# Editing a minibinder against a Coprococcus sporulation protein

The surface this binder covered was mostly strand, with exposed tyrosines and small hydrophobic side chains next to a loop carrying a pair of aspartates. It belonged to a sporulation protein from Coprococcus, possibly a single domain of it. Nothing here was measured: all structures and binding effects were computed.

Target sequence: MKDRAKKVIAFEPPCWCPDSAGTTSRLTMFNNDELVIENFRHVIYSDDERVSVKTRKGILNIYGERLQIAYYASYEVKICGSINSVDWLTV

Starting binder, 71 residues: SRRRRRQEEEELNDPQSPPYRDMRQLNRNYVIRKLRKAGLPPTEAEVQRRTAERMREFVARARRYYAAMRQ

The predicted pose of the binder on its target:
Amino acid sequence: MKDRAKKVIAFEPPCWCPDSAGTTSRLTMFNNDELVIENFRHVIYSDDERVSVKTRKGILNIYGERLQIAYYASYEVKICGSINSVDWLTV
Amino acid sequence: SRRRRRQEEEELNDPQSPPYRDMRQLNRNYVIRKLRKAGLPPTEAEVQRRTAERMREFVARARRYYAAMRQ
């Protein structure tokens, strides 16, 4: 039986990976056109067909067409274009 | 927040900011790859010229996104 007191607080997900320590990256995808990555480390590579992003847990590879970095900030990056797949390469 | 977004937008105009420097390096690497793929020498003058053009395009694009977020 789960601890109900913990789950009341965890209505704000995810309680097992709260991210003030920088361990969780959050991906928000809008259709197949835009992808926002929060709490990333840096972008490694950017081309019209691939963008690779270093995170604490590994490398995200975004594959597509006409890819562009729409903005690049200290805490988030937005990628636009036609996104075909997102591939996670864990080390 | 609006304050964080204004600070991020201001960083676009600071060539020493980490986000600006990261984008400049990505654009420089892209330019070198495209010149080599086209069979052209990536001379420093040509790389710098094309990188600067791409940085201007990036800054203009990012400003439009930040302006839209303020609406």

The binder's second helix reached from target Tyr72 across Val43 and Tyr45 to Asp47 and Asp48, while its third helix gathered around target Tyr71. Each trial edited the template, meaning the best design up to that point, and was compared with it.

## Trial 1: D22I+R33Q

What D22I+R33Q did to predicted binding was weaken it greatly. In helix 2, binder Asp22 had hydrogen-bonded to target Tyr72, and binder Arg33 to target Tyr45 and the Ser46 backbone. The variant docked differently, with its Ile22 against target Val43 and Tyr45 and its Gln33 grazing target Tyr71. The lost bonds may have set the binder's orientation.

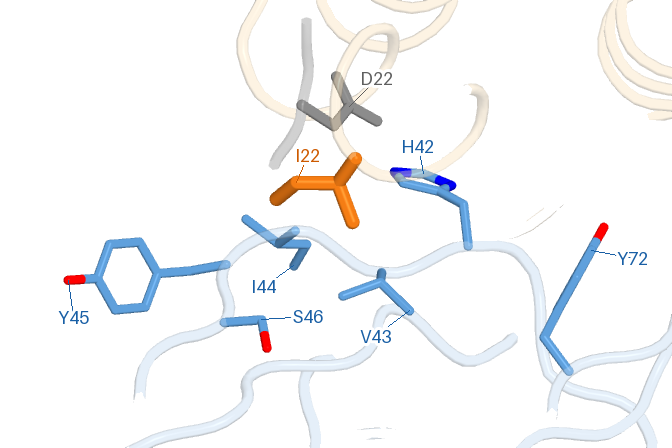
D22I near target Val43, Tyr45 and Tyr72, with the old side chain gray, the new one orange and target residues blue. Only one of the repeated predictions is pictured each time, with dashes for its possible hydrogen bonds; the discussion ignores those that don't recur across predictions.

## Trial 2: P19A+L26I+R33K

Against the template, P19A+L26I+R33K sharply lowered predicted affinity. Binder Pro19 had rested on target Tyr72 and Ala73, and binder Leu26 on target Val43, Tyr45 and Tyr72. No reliable complex emerged. The edits looked mild, but isoleucine branches closer to the backbone than leucine, and lysine lacks arginine's broad hydrogen-bonding group.

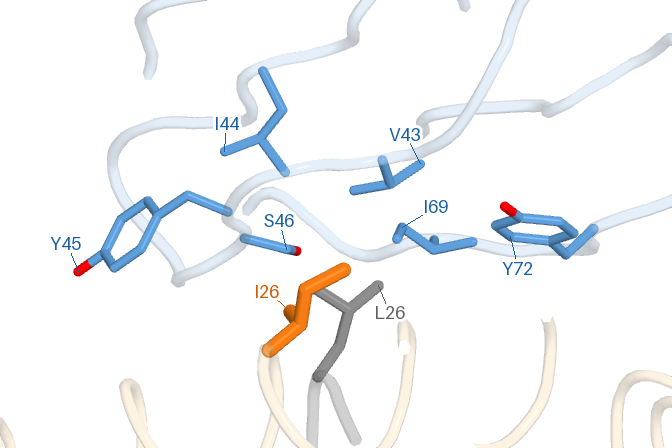
L26I among target Val43, Tyr45, Ile69 and Tyr72.

## Trial 3: E10A+D22N+Y30E

E10A+D22N+Y30E made the design a much worse predicted binder. Its Asn22 kept the bond to target Tyr72 and added one to the Val43 backbone, and position 10 had no stable contact either way. Binder Tyr30 had hydrogen-bonded to target Asp48, whereas glutamate put negative charge beside target Asp47, a plausible source of the penalty.

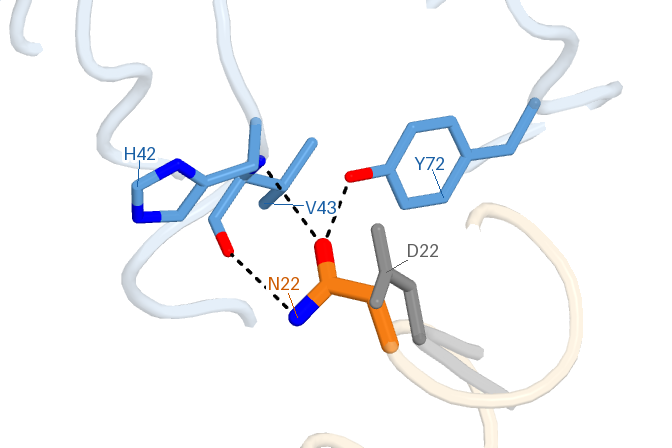
D22N beside target His42, Val43 and Tyr72.

## Trial 4: Y20G+E46I

The effect of Y20G+E46I was to weaken modelled binding. Neither binder position touched the target consistently, before or after, so contacts did not explain it. Glycine might have destabilized helix 2.

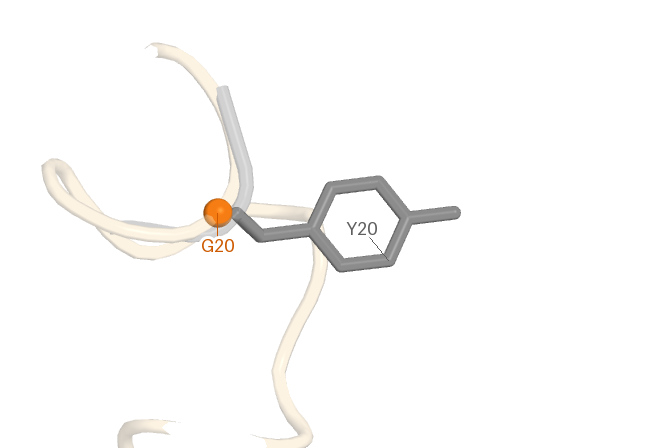
Y20G, with no target residue near enough to draw.

## Trial 5: E8I+R61E

Relative to the template, E8I+R61E cut computed affinity severely. In helix 1, isoleucine extended position 8's contact from target Ala73 to Tyr71 and Glu76. In helix 3, however, glutamate gave up the arginine's packing against target Gln68 and Ala70 and its bond to the Ile69 backbone. Other contacts rearranged too: binder Arg4 gained a salt bridge to target Glu38, while binder Tyr30 lost its bond to target Asp48.

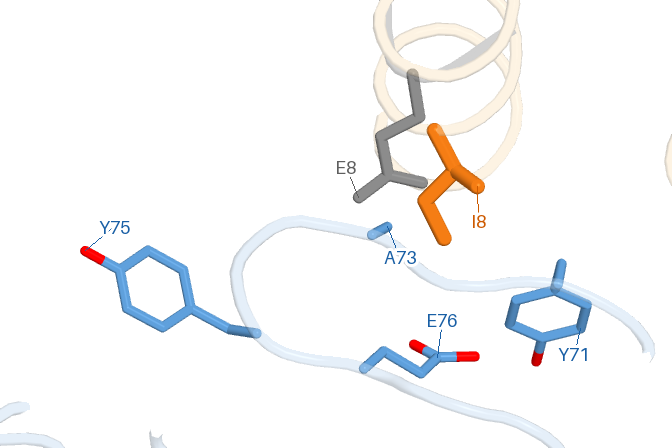
E8I near target Tyr71, Ala73, Tyr75 and Glu76.

## Trial 6: E11L+F58V

With E11L+F58V, the binder was predicted to bind far worse. Its Glu11 had only brushed target Ser74, but its Phe58, in helix 3, had sat against target Tyr71 and Tyr72. The variant could not be placed with confidence. Valine was probably too small to stand in for the ring.

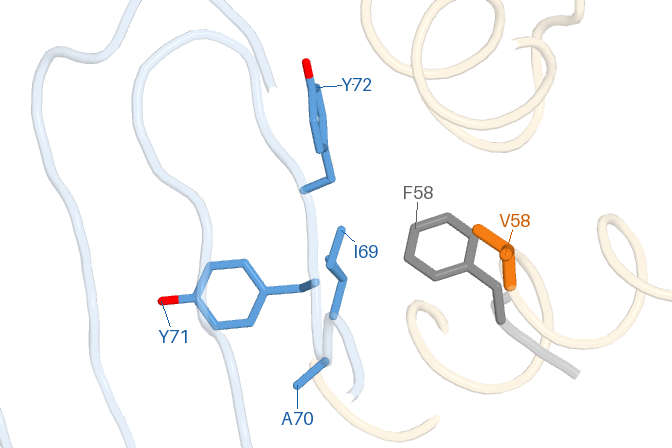
F58V facing target Ile69, Ala70, Tyr71 and Tyr72.

## Trial 7: R4H+Y30W+F58E

What R4H+Y30W+F58E did was weaken expected binding drastically. Binder Arg4 had been marginal, near target Tyr75, and the new contacts were too uncertain to read. Tryptophan removed the hydroxyl facing the target's acidic loop, and glutamate at 58 would likely be costly to bury against the target's tyrosines.

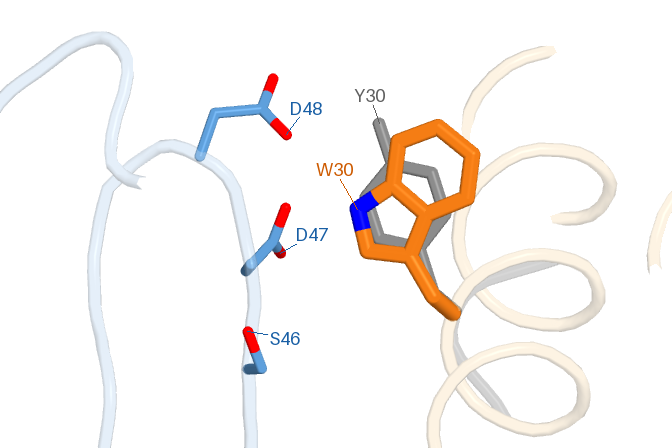
Y30W overlaid on the template's pose, by target Ser46, Asp47 and Asp48.

## Trial 8: L26K+Y30R+F58Q

With the template as baseline, L26K+Y30R+F58Q lowered predicted affinity by a wide margin. No dependable binding mode was found. Arginine might in principle suit the target's aspartates, but binder Leu26 and Phe58 turned polar at the same time, presumably spoiling the hydrophobic cover over target Tyr72.

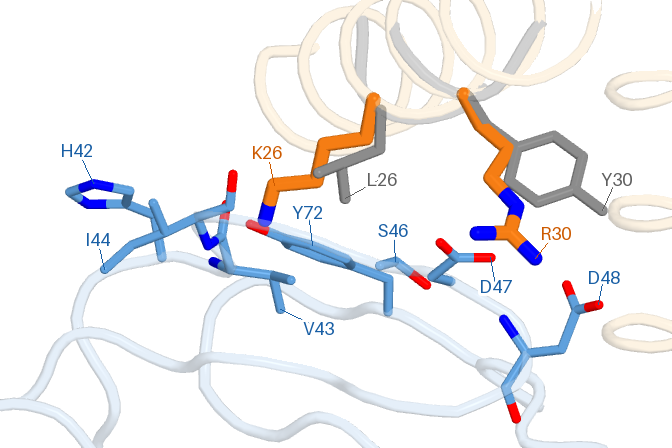
Y30R and L26K overlaid on the template's pose, with target Val43, Asp47, Asp48 and Tyr72.

## Trial 9: P19R+A62H+Y66R

P19R+A62H+Y66R left the binder much poorer in predicted binding. Its Arg19 gained hydrogen bonds to the backbone of target Arg41, Ala73 and Ser74, and its His62 reached target Tyr72 as well as Tyr71. Yet binder Arg66 scarcely met target Tyr71, where tyrosine had packed, and binder Leu26 came off target Tyr72. The added contacts apparently could not repay the disturbed packing.

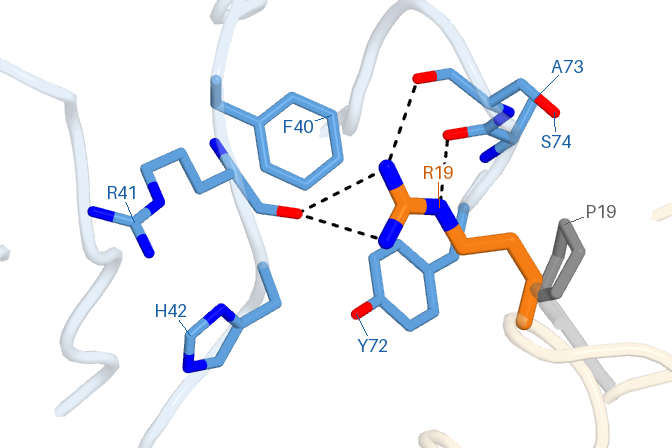
P19R near target Phe40, Arg41, Tyr72, Ala73 and Ser74.

## Trial 10: L26R+R33V+R61L

The result of L26R+R33V+R61L was far weaker modelled binding, with no trustworthy pose. The edits put charge where binder Leu26 had met a hydrophobic patch, and replaced the arginines that bonded to the backbone of target Ser46 and Ile69 with nonpolar side chains. Any of them could have contributed.

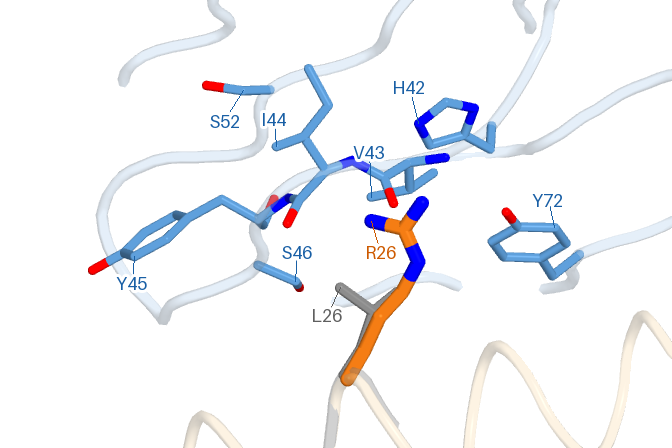
L26R overlaid on the template's pose, among target Val43, Tyr45 and Tyr72.

## Trial 11: Y30K+F58K

Compared with the template, Y30K+F58K greatly reduced computed affinity. The binder's position became uncertain once it lacked the rings that had lain against the target's aspartates and against target Tyr71 and Tyr72. Any attraction between binder Lys30 and the acidic loop seemed insufficient to compensate.

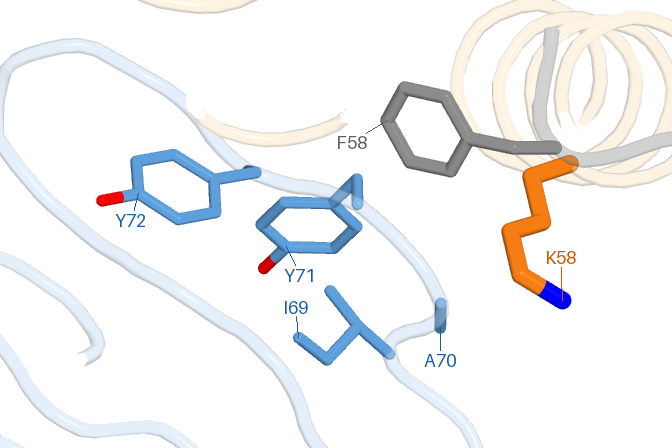
F58K overlaid on the template's pose, by target Tyr71 and Tyr72.

## Trial 12: K34H+Y66I

K34H+Y66I made the binder bind far worse in the prediction. Histidine, shorter and mostly neutral, lost the salt bridge from binder Lys34 to target Asp47. Binder Ile66 still touched target Tyr71, but the pose moved: binder Ala62 and Met69 left that ring, and binder Leu26 left target Tyr72.

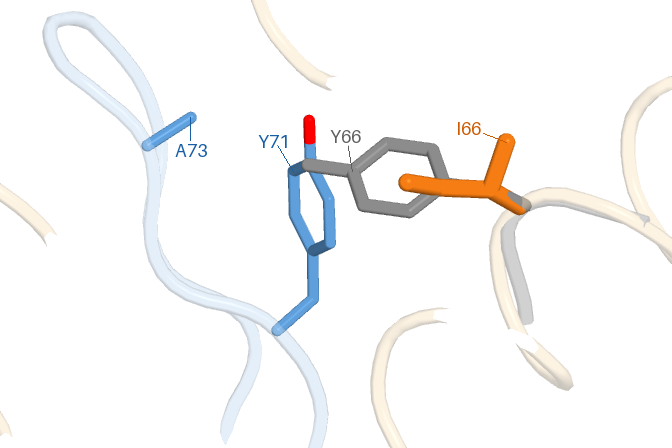
Y66I beside target Tyr71 and Ala73.

## Trial 13: Y20M+Y65A+M69R

What Y20M+Y65A+M69R did to predicted binding was strengthen it, and the variant became the template. In helix 3, binder Tyr65 had contacted target Ala70, Tyr71 and Lys78, while alanine kept only Tyr71. Binder Arg69 lay against that same ring, as methionine had, and position 20 still had no lasting contact. Less bulk at 65 or positive charge near target Glu76 may have helped, but no edit was tested alone.

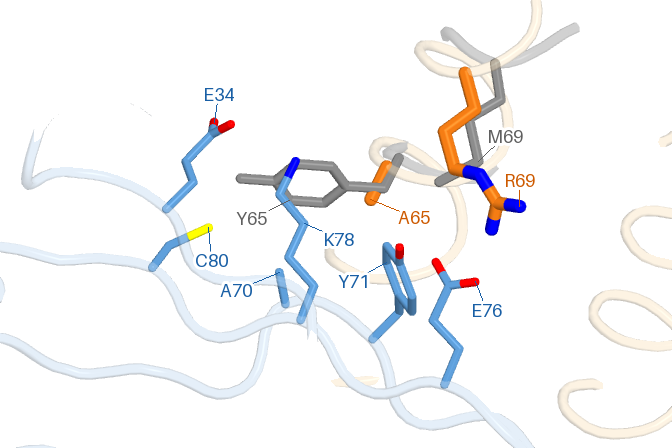
Y65A and M69R near target Ala70, Tyr71, Glu76 and Lys78.

## Trial 14: D22N+Y30E

Against the new template, D22N+Y30E lowered expected affinity steeply. Binder Asn22 again bonded to target Tyr72 and the Val43 backbone, but binder Glu30 found no stable partner. Binder Arg33 and Lys34 lost their salt bridges to target Asp47, and the arginine also lost its bond to the target's Ser46 backbone. This pattern suggested repulsion from the acidic loop.

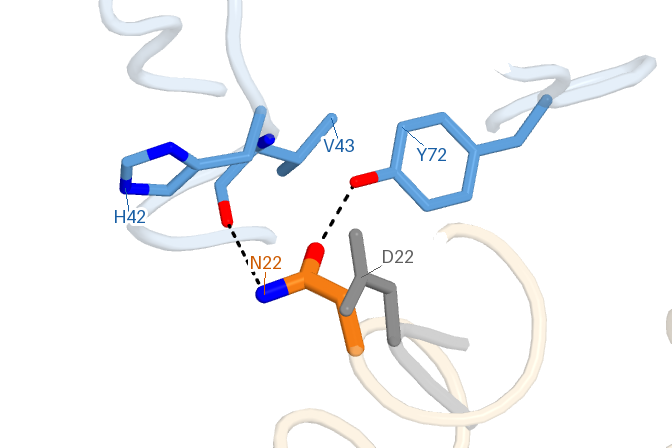
D22N with target His42, Val43 and Tyr72.

## Trial 15: Q7I+Y30E

Q7I+Y30E produced a much worse predicted binder, with no credible docking. Binder Gln7 had merely skimmed target Ser74, whereas binder Tyr30 had engaged target Asp47 and Asp48. Y30E had now accompanied large losses with different partners, making it the likelier cause.

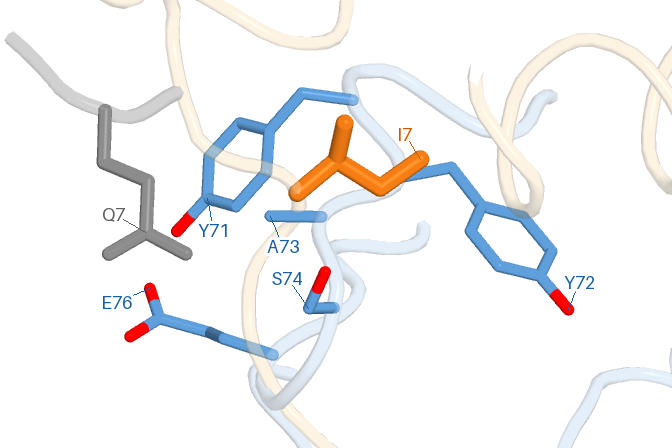
Q7I overlaid on the template's pose, near target Ala73, Ser74 and Glu76.

## Trial 16: D22Y+M23L+R61L

The effect of D22Y+M23L+R61L on computed binding was a large weakening. Binder Met23 had nestled against target Ile69 and Tyr72, the residues to which binder Arg61 and Asp22 respectively hydrogen-bonded. The variant's pose was unresolved, perhaps because shape and bonding changed together over one patch.

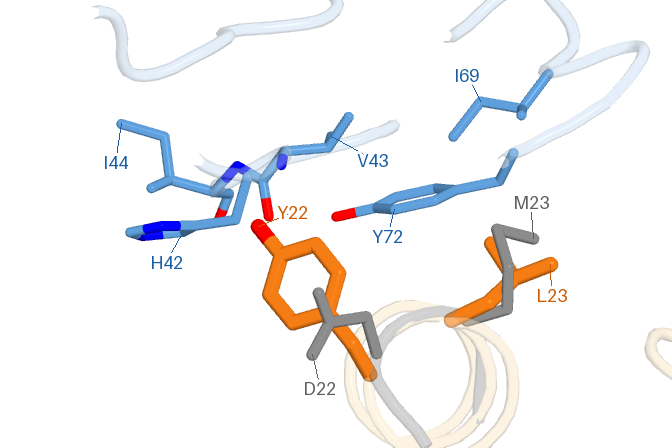
D22Y and M23L overlaid on the template's pose, by target Val43, Ile69 and Tyr72.

## Trial 17: E11L+L26M

From the template's level, E11L+L26M brought predicted affinity far down. In this template binder Glu11 hydrogen-bonded to the side chain and backbone of target Ser74, which leucine's side chain could not do. Binder Met26 kept target Val43 and Tyr72 but traded Tyr45 for Ile69, and binder Pro19 slipped off target Ala73. Either edit could have been responsible.

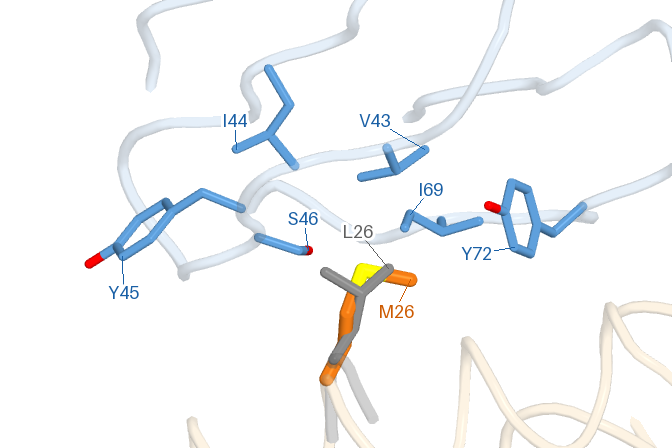
L26M among target Val43, Tyr45, Ile69 and Tyr72.

## Trial 18: E8A+E10A

E8A+E10A made the design a better predicted binder, and both edits were kept. Binder Glu8 had touched target Ala73 while sitting close to the like-charged target Glu76. Alanine hardly reached Ala73, position 10 still had no steady partner, and binder Glu11 gained packing against target Ser74. Relief of repulsion was a reasonable explanation, although the earlier E8I had also removed that charge without rescuing a variant carrying R61E.

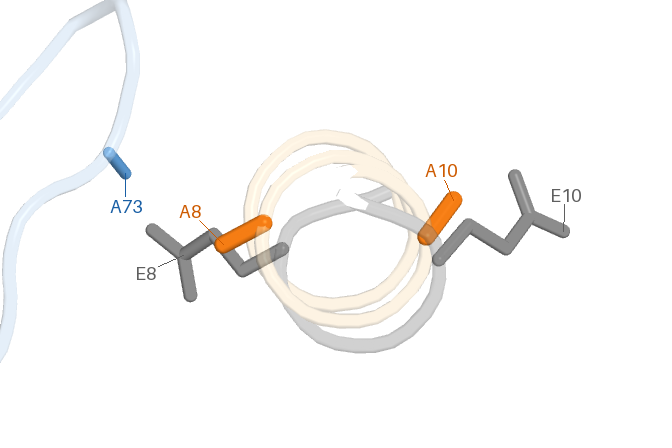
E8A and E10A with target Ala73.

## What this target wants from a binder

The best design carried E8A+E10A+Y20M+Y65A+M69R and ranked far above the start in predicted binding, with a confidently modelled interface.

Final sequence: SRRRRRQAEAELNDPQSPPMRDMRQLNRNYVIRKLRKAGLPPTEAEVQRRTAERMREFVARARRAYAARRQ

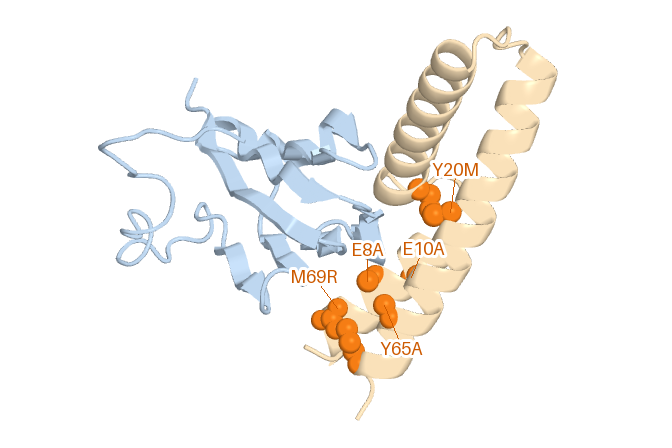
The final complex, with the target pale blue, the binder pale orange and side chains differing from the start as orange spheres.

The predictions favored a hydrophobic center, with binder Pro19, Met23, Leu26 and Phe58 around target Tyr72, and binder Phe58, Ala62 and Tyr66 against target Tyr71. Around it they favored hydrogen bonds from binder Glu11 to target Ser74, binder Asp22 to target Tyr72, and binder Arg61 to the target's Ile69 backbone. The target's acidic loop was best served by binder Tyr30 alongside the positive Arg33 and Lys34. Near target Glu76, the favored design had small alanines at 8 and 65, plus an Arg69 that formed a salt bridge with that glutamate and a hydrogen bond with target Tyr71.

The predictions disfavored variants with acid facing the target's acids, small or polar replacements for binder Phe58, any tested substitute for binder Leu26, or loss of the backbone-binding arginines. Because every trial combined edits, these preferences for individual positions remained inferences.